The starting design is an antibody Fv modelled against a DNA-binding XRE family transcriptional regulator from an unclassified Frondihabitans, possibly just one domain of that protein. All structures and outcomes here are computed rather than measured, so experiments might show different effects on binding.

Target sequence: MTATNEPNLDALRGATVSLRVARGLSVDDLHTRSGIARSMLFRIENGSATGSLVTWFRIAQALEVPLSDLVQHLESPR

Starting design: VH: EVQLVQSGAEVKKPGESLKISCKGSGYISTWALIGWVRQMPGKGLEWMGIILIGKSIPRYSPSFQGQVTISADKSISTAYLQWSSLKASDTAMYYCARLEELPEMLVFTIWGQGTMVTVSS VL: DIQMTQSPSTLSASVGDRVTITCRASQSIGDNLAWYQQRPGKAPKLLIYKASILESGVPSRFSGSGSGTEFTLTISSLQPDDFATYYCQHYDGSNPLITFGQGTKVEIK

This is the structural model for those sequences.
């Protein structure tokens, strides 16, 4: 199975963490901005949860980018 | 593979401006985080700040906020560290490094060779 | 700010010695600690991340342990290339600041 046949969740997660880090936000800050439980944000960032489309939309809003900026990474090669 | 290549050593006088560069060789990234690290002679490593190259979003260590400018040009995969007015205390080695997520942690995985900046009157 | 304090600041050792370096965090950081090696005149190099995981290509004589506030880097049998300065570093999602320890210099005895 090639990387183009499976979504690259690691790249999505990595881009999300990179952007949060660049903006100087803690996971608690992201929780406050997004309304997503801290435990869910930790699980999304560490890969133990995938997250729903609504969850990702709220994450993108909290990070002040369009959702498309994050989800494009699902198509990144591994 | 990514390499970080820094601009050459600089000898400057107090009050002069300076901009040093860190270029990703063979690398095109919208989402790369590049950090700048200072090492004064005989001293340890000090994180100065990071920048998200593709968005040109810099973030500074509190100790360096207002002391330097970090910027980027994503079209050439290059990050910059800039002083408007150098001081003798800015004499140091300056490293750039890529901050990457390895499984479950963020670390500096790739380091530039360093740029020695000497500021003397 | 979270502070990372290394001990000792300097140690003298001979080739073949077992060397242990300690890093203490001012508050719990779980296992979110990395170790770097810096040889004289060279850029730092990642050795260990997540307290105990060796980076690819790092010799097995290097090991890391610890969690919470106290961490150790161990070199089981010191080699000539291991005379260097070692730094611990912390960064994770709970602590947005990037913090280095002040370093431990391993010198030839």
């Amino acid at each position: 199975m090639t990387a183009t046949n499976e979504p690259n969740l690691d790249a999505l997660r990595g881009a999300t963490v990179s952007l949060r880090v660049a903006r100087g936000l803690s996971v608690d800050d992201l929780h406050t901005r997004s309304g997503i439980a801290r435990s869910m944000l930790f699980r999304i960032e560490n890969g133990s949860a995938t997250g729903s489309l609504v969850t990702w939309f709220r994450i993108a809003q909290a990070l002040e980018v369009p959702l498309s900026d994050l989800v494009q990474h699902l198509e990144s090669p591994r | 593979e990514v390499q970080l290549v820094q601009s050459g050593a600089e000898v400057k006088k107090p009050g002069e401006s300076l901009k040093i560069s860190c270029k990703g060789s063979g690398y095109i990234s919208t989402w790369a985080l590049i950090g700048w690290v200072r090492q004064m002679p005989g001293k340890g490593l000090e994180w100065m700040g990071i920048i998200l190259i593709g968005k040109s979003i810099p973030r500074y260590s509190p100790s360096f906020q207002g002391q330097v400018t970090i910027s980027a040009d994503k079209s050439i995969s290059t990050a910059y560290l800039q002083w408007s007015s150098l001081k003798a205390s800015d004499t140091a080695m300056y490293y750039c490094a890529r901050l990457e997520e390895l499984p479950e942690m963020l670390v500096f995985t790739i380091w530039g060779q360093g740029t020695m900046v000497t500021v003397s009157s | 700010d979270i502070q990372m304090t290394q001990s000792p600041s300097t140690l003298s050792a001979s080739v073949g010695d077992r060397v242990t370096i300690t890093c203490r965090a001012s508050q719990s950081i779980g296992d979110n600690l990395a170790w770097y090696q810096q040889r004289p005149g060279k850029a730092p190099k990642l050795l260990i991340y997540k307290a105990s995981i060796l980076e690819s290509g790092v010799p097995s004589r290097f090991s890391g342990s610890g969690s919470g506030t106290e961490f150790t880097l161990t070199i089981s049998s010191l080699q000539p290339d291991d005379f260097a300065t070692y730094y611990c570093q912390h960064y994770d999602g709970s602590n947005p600041l990037i913090t280095f320890g002040q370093g431990t210099k391993v010198e030839i005895k």

Numbering runs sequentially along each chain. Heavy-chain L33, I50, L52, I57 and L106 gather around a largely nonpolar stretch of target helix, V17 to A22. Heavy-chain W31 lies against target A15, L19, D69 and H73, and R59 hydrogen-bonds to the backbone of target V21. Heavy-chain K55 and E101 form salt bridges with target D69 and R13, respectively, while light-chain P96 meets target S26. Each variant is compared with the reference, the best design so far.

Q: What does E to N at heavy-chain position 104 do?

A: The variant ranks about level with the reference and is not kept. Neither side chain makes lasting contact with the target from this CDR-H3 position, which may be why removing the charge matters little here.

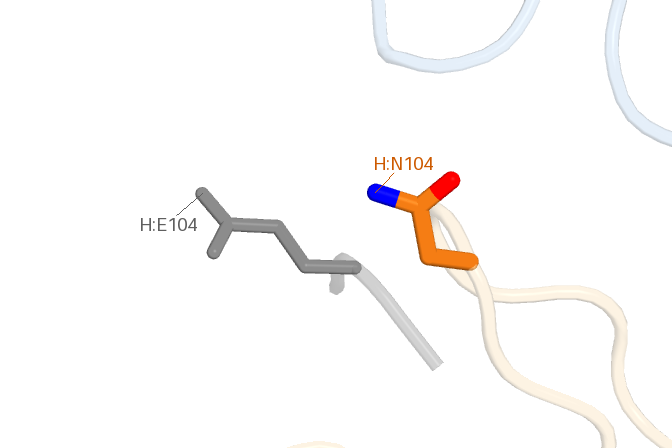
Heavy-chain E to N at position 104, with the old binder overlaid on the new pose, the old side chain gray and the new orange; target residues, blue in close-ups, are too distant to appear. Each close-up shows one of several predicted models, with close polar atoms joined by dashes; only those that persist from model to model count as bonds in the text.

Q: What about L to T at heavy-chain position 33?

A: It ranks far lower. In CDR-H1, L33 rests against target S18, V21 and A22, whereas the variant cannot be placed reliably. A shorter, more polar threonine probably covers this patch poorly.

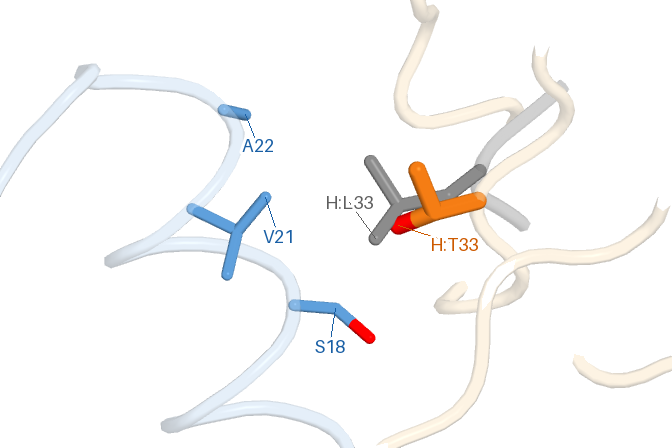
Heavy-chain L to T at position 33, with target S18, V21 and A22.

Q: How does P to D at light-chain position 96 fare?

A: The calculation strongly disfavors it. The CDR-L3 proline touches target S26, and with aspartate no dependable pose emerges. A plausible cost is burying a charge near target V21 and L25.

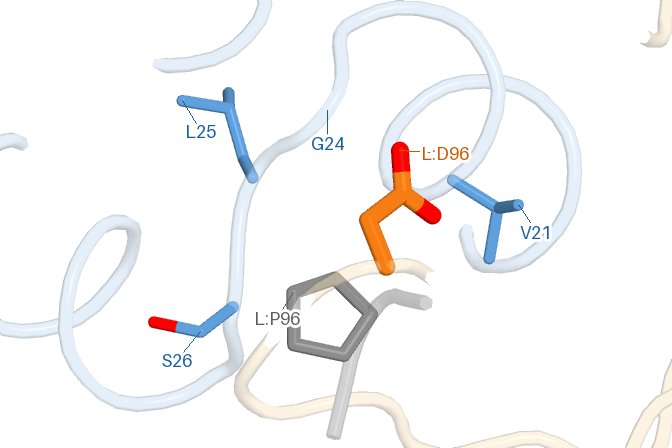
Light-chain P to D at position 96, with target V21, G24, L25 and S26.

Q: What happens with heavy-chain I to T at position 50 and L to V at position 106?

A: The pair ranks much lower. I50 in CDR-H2 and L106 in CDR-H3 both contact target V21, and L106 also reaches V17. The variant's pose is uncertain. Shrinking both may leave V21 poorly enclosed, though their effects cannot be separated.

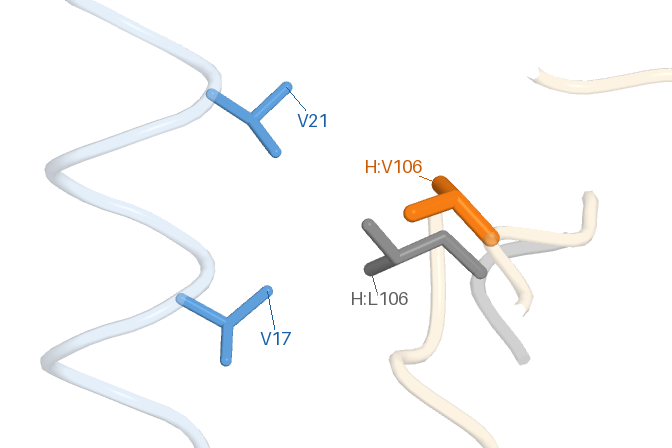
Heavy-chain L to V at position 106, with target V17 and V21.

Q: And L to I at heavy-chain position 106?

A: The ranking is essentially unchanged, so leucine stays. Isoleucine loses target V17 but keeps V21, suggesting that an equally large hydrocarbon side chain can do the main job.

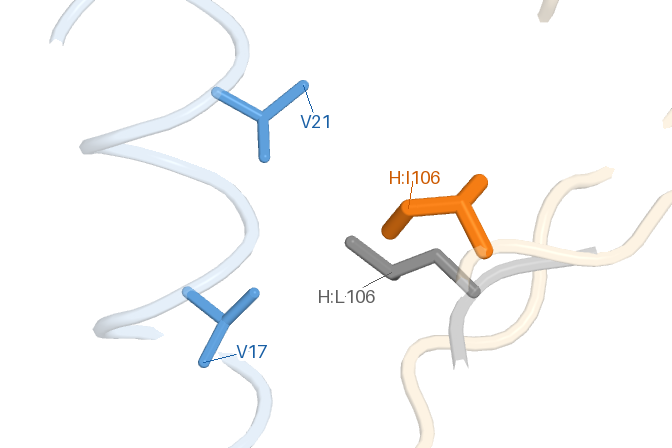
Heavy-chain L to I at position 106, with target V17 and V21.

Q: Does S to A at light-chain position 94 matter?

A: The calculation has no real preference, and the reference stands. This CDR-L3 serine has no consistent target partner, and alanine only grazes target S26, so the hydroxyl seems dispensable.

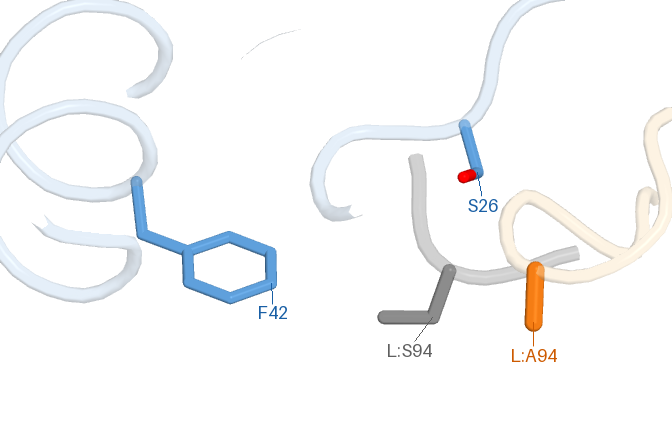
Light-chain S to A at position 94, with target S26 and F42.

Q: What follows from heavy-chain I to V at position 57 with L to A at position 99?

A: The variant falls far below the reference. I57 in CDR-H2 sits against target A22, and L99 in CDR-H3 brushes V21. With both shortened, the complex is not modelled convincingly, perhaps because too much nonpolar bulk is gone.

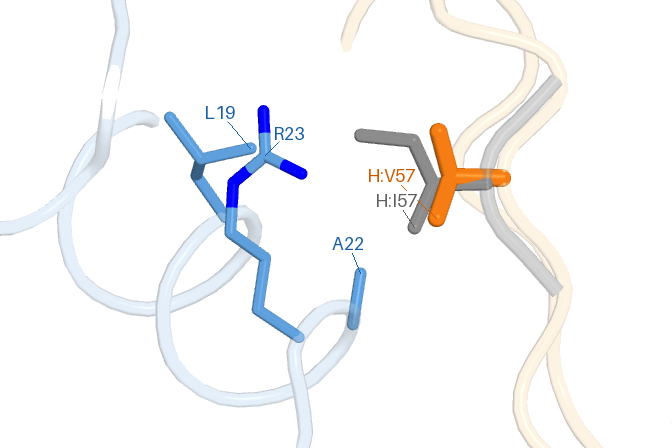
Heavy-chain I to V at position 57, with target L19, A22 and R23.

Q: How about L to I at heavy-chain position 99?

A: It ranks about the same and is not adopted. The faint contact with target V21 disappears at no evident cost, so any role for this position may lie in supporting the binder's own loops.

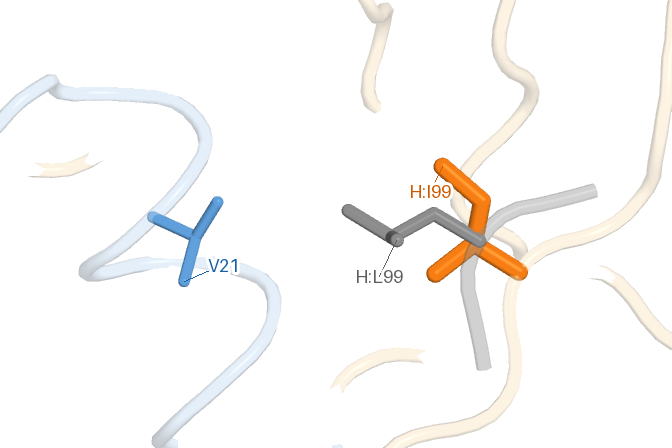
Heavy-chain L to I at position 99, with target V21.

Q: What does I to V at heavy-chain position 57 do alone?

A: It ranks lower. Isoleucine contacts target A22, while valine, one carbon smaller, yields no trustworthy pose. That reach appears useful. The drop is milder than for the double substitution, suggesting that alanine at position 99 adds a cost there.

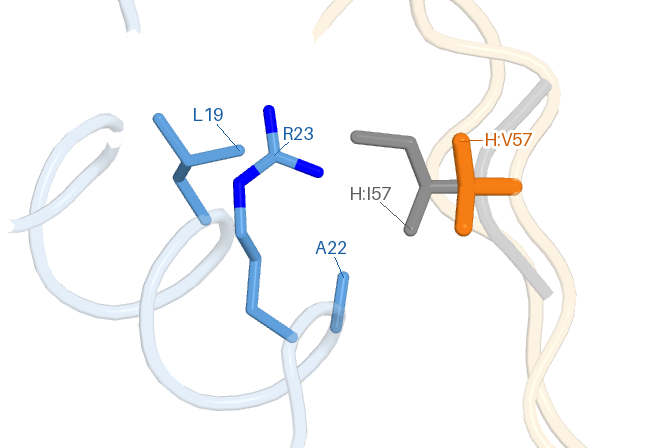
Heavy-chain I to V at position 57, with target L19, A22 and R23.

Q: What comes of P to L at light-chain position 96?

A: The calculation favors it, and it becomes the reference. Proline's contact with target S26 gives way to leucine's with G24 and L25, in the loop after the helix. Given the aspartate result, this spot seems to suit a larger nonpolar group. Elsewhere, heavy-chain W31 gains target L70 and I57 gains R23, while heavy-chain L33 loses target A22 and E101 loses its bridge to R13.

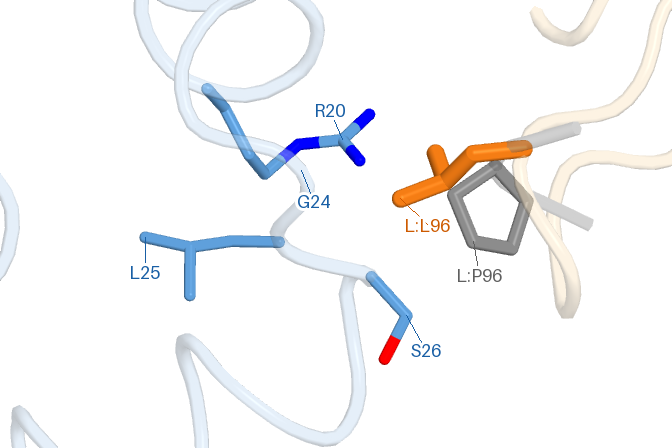
Light-chain P to L at position 96, with target R20, G24, L25 and S26.

Q: What about heavy-chain L to N at position 52 plus E to N at position 101?

A: Together they rank far lower. In the reference, L52 in CDR-H2 covers target L19 and A22, while E101 in CDR-H3 touches V17 and hydrogen-bonds to S18. The variant has no reliable placement. Lost nonpolar cover, a lost hydrogen bond or both could be responsible.

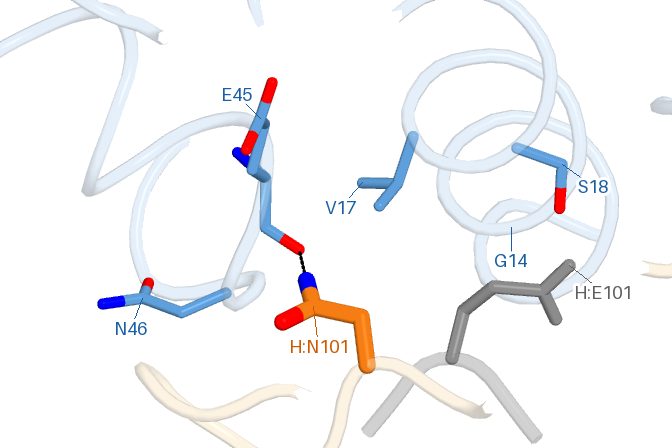
Heavy-chain E to N at position 101, with target G14, V17, S18, E45 and N46.

Q: How does L to D at heavy-chain position 106 compare?

A: It is heavily disfavored by the calculation. Leucine lies against target V21, and aspartate leaves the pose unresolved. Since isoleucine is tolerated, the likely problem is a charge facing a hydrocarbon surface.

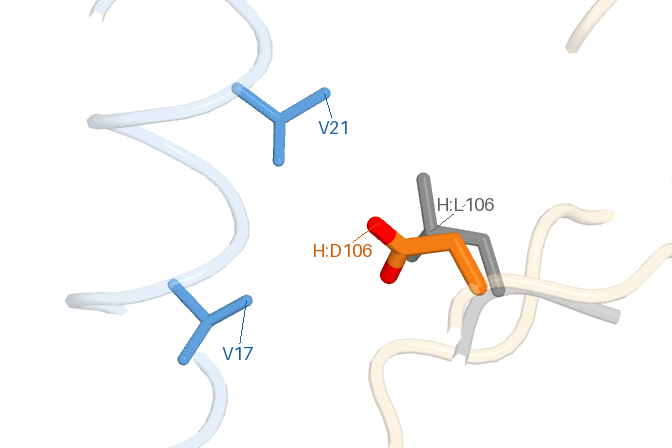
Heavy-chain L to D at position 106, with target V17 and V21.

Q: What happens when E to N at heavy-chain position 104 accompanies G to D at light-chain position 93?

A: The variant ranks higher, and both substitutions carry forward. In CDR-L3, G93 only skims target S26, whereas D93 forms a salt bridge with target R20. Heavy-chain E104 now lies against target F42, which N104 touches only lightly. The new charge pair is the likelier contributor, although the earlier neutral result for N104 comes from a different reference.

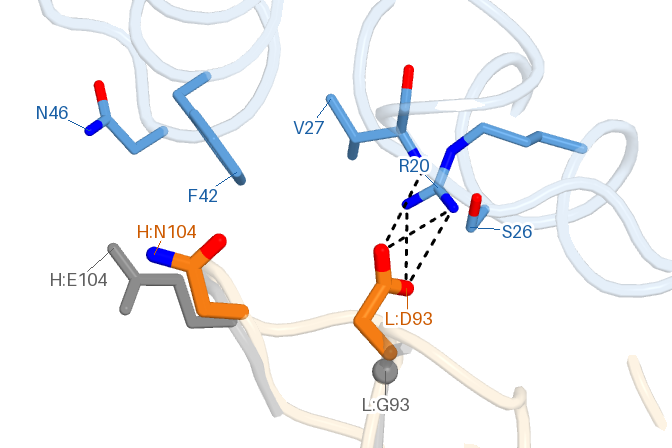
Light-chain G to D at position 93 and heavy-chain E to N at position 104, with target R20, S26, V27, F42 and N46.

Q: What is the effect of A to S at heavy-chain position 32?

A: The ranking hardly moves, and alanine remains. Neither residue steadily engages the target from this CDR-H1 position, so the added hydroxyl apparently has little to offer.

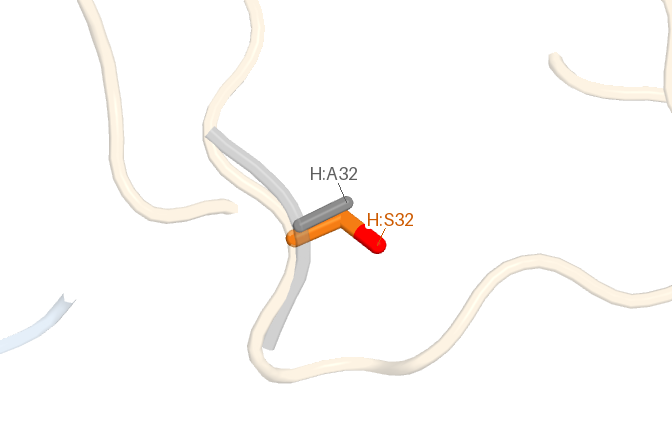
Heavy-chain A to S at position 32, with no target residue near enough to draw.

Q: And L to H at heavy-chain position 52?

A: This ranks lower. Histidine keeps target L19 and A22 and adds S18. However, heavy-chain W31 loses target L19, D69 and L70, while gaining G14 and a backbone hydrogen bond to S18. The polar ring may unsettle the tryptophan's fit, outweighing the added contacts.

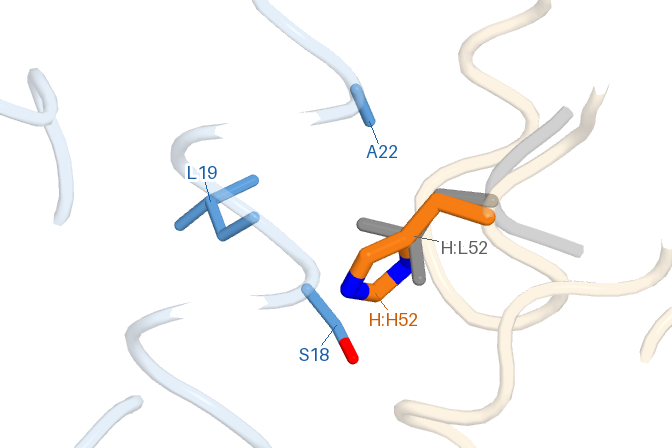
Heavy-chain L to H at position 52, with target S18, L19 and A22.

Q: How do heavy-chain I to T at position 50 and R to E at position 59 fare together?

A: They rank much lower, with no credible pose. I50 contacts target V21, while R59, also in CDR-H2, touches A22 and hydrogen-bonds to the V21 backbone. Glutamate cannot donate such a bond. Still, both variants containing T50 drop sharply, and neither isolates it.

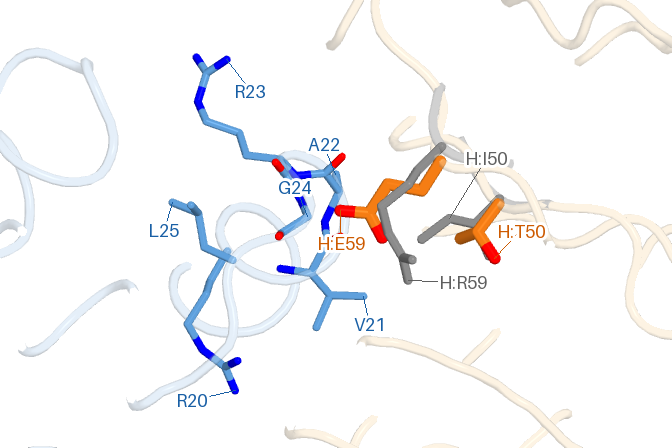
Heavy-chain R to E at position 59 and I to T at position 50, overlaid on the earlier design's pose, with target R20 through L25.

Q: What does D to T at light-chain position 93 do?

A: The calculation disfavors it. The salt bridge with target R20 vanishes, leaving threonine in slight contact with S26. Because heavy-chain N104 is unchanged, this supports a contribution from the aspartate itself, probably through its charge.

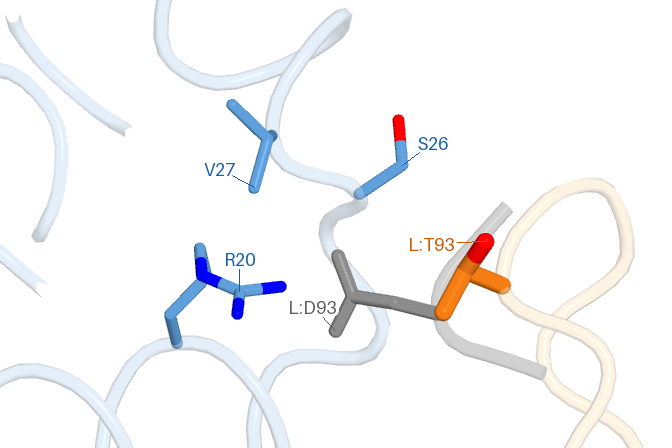
Light-chain D to T at position 93, with target R20, S26 and V27.

Q: What about P to L at heavy-chain position 103?

A: It ranks higher and becomes the reference. This CDR-H3 proline rests against target N46, which leucine only brushes, so local contacts do not explain the gain. Removing proline may let the loop settle differently. Elsewhere, heavy-chain Y27 reaches target P77 and L52 reaches S18. Heavy-chain W31 trades its hydrogen bond with target H73 for one from its backbone to S18, which E101 releases.

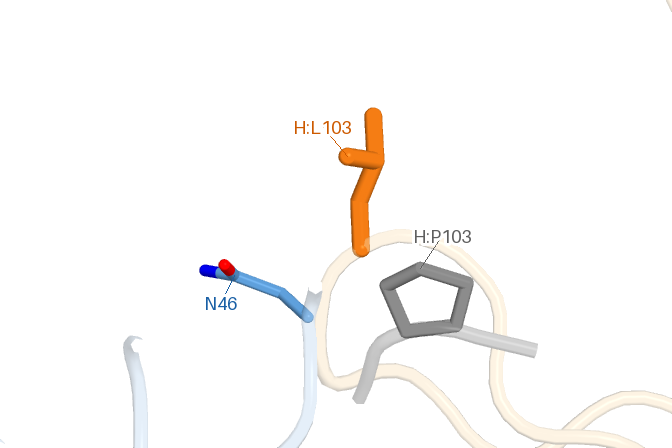
Heavy-chain P to L at position 103, with target N46.

The best design overall ranks far higher than the start and has a confidently predicted interface. It carries light-chain G to D at position 93 and P to L at position 96, with heavy-chain P to L at position 103 and E to N at position 104.

Final design: VH: EVQLVQSGAEVKKPGESLKISCKGSGYISTWALIGWVRQMPGKGLEWMGIILIGKSIPRYSPSFQGQVTISADKSISTAYLQWSSLKASDTAMYYCARLEELLNMLVFTIWGQGTMVTVSS VL: DIQMTQSPSTLSASVGDRVTITCRASQSIGDNLAWYQQRPGKAPKLLIYKASILESGVPSRFSGSGSGTEFTLTISSLQPDDFATYYCQHYDDSNLLITFGQGTKVEIK

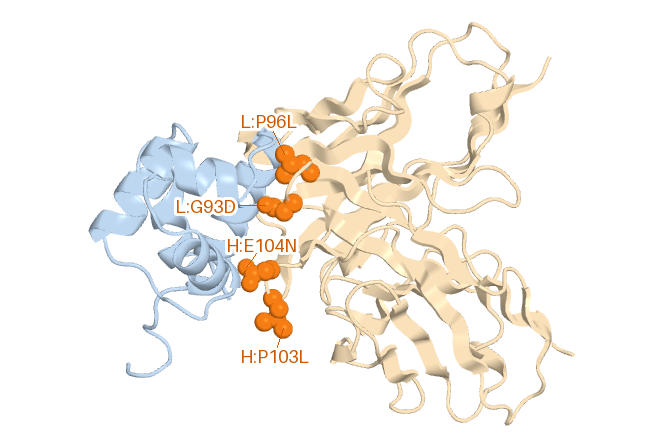
The whole final complex, with the target pale blue, the binder pale orange and side chains that differ from the start as orange spheres.

The predictions favor substantial nonpolar side chains around target L19, V21 and A22: heavy-chain L33, L52, I57, leucine or isoleucine at 106, and probably I50. Light-chain L96 extends that cover to target G24 and L25. Heavy-chain W31 spans target A15, L19, D69, L70 and H73, though it is never substituted.

Around this core, the calculation favors an acidic residue at light-chain 93 facing target R20, and leucine over proline at heavy-chain 103. The final model also pairs heavy-chain K55 with target D69, R59 with the V21 backbone, and N104 with N46 and the F42 backbone, although their individual value is unestablished. The predicted liabilities are shorter or more polar side chains in the core and, especially, aspartate at heavy-chain 106 or light-chain 96.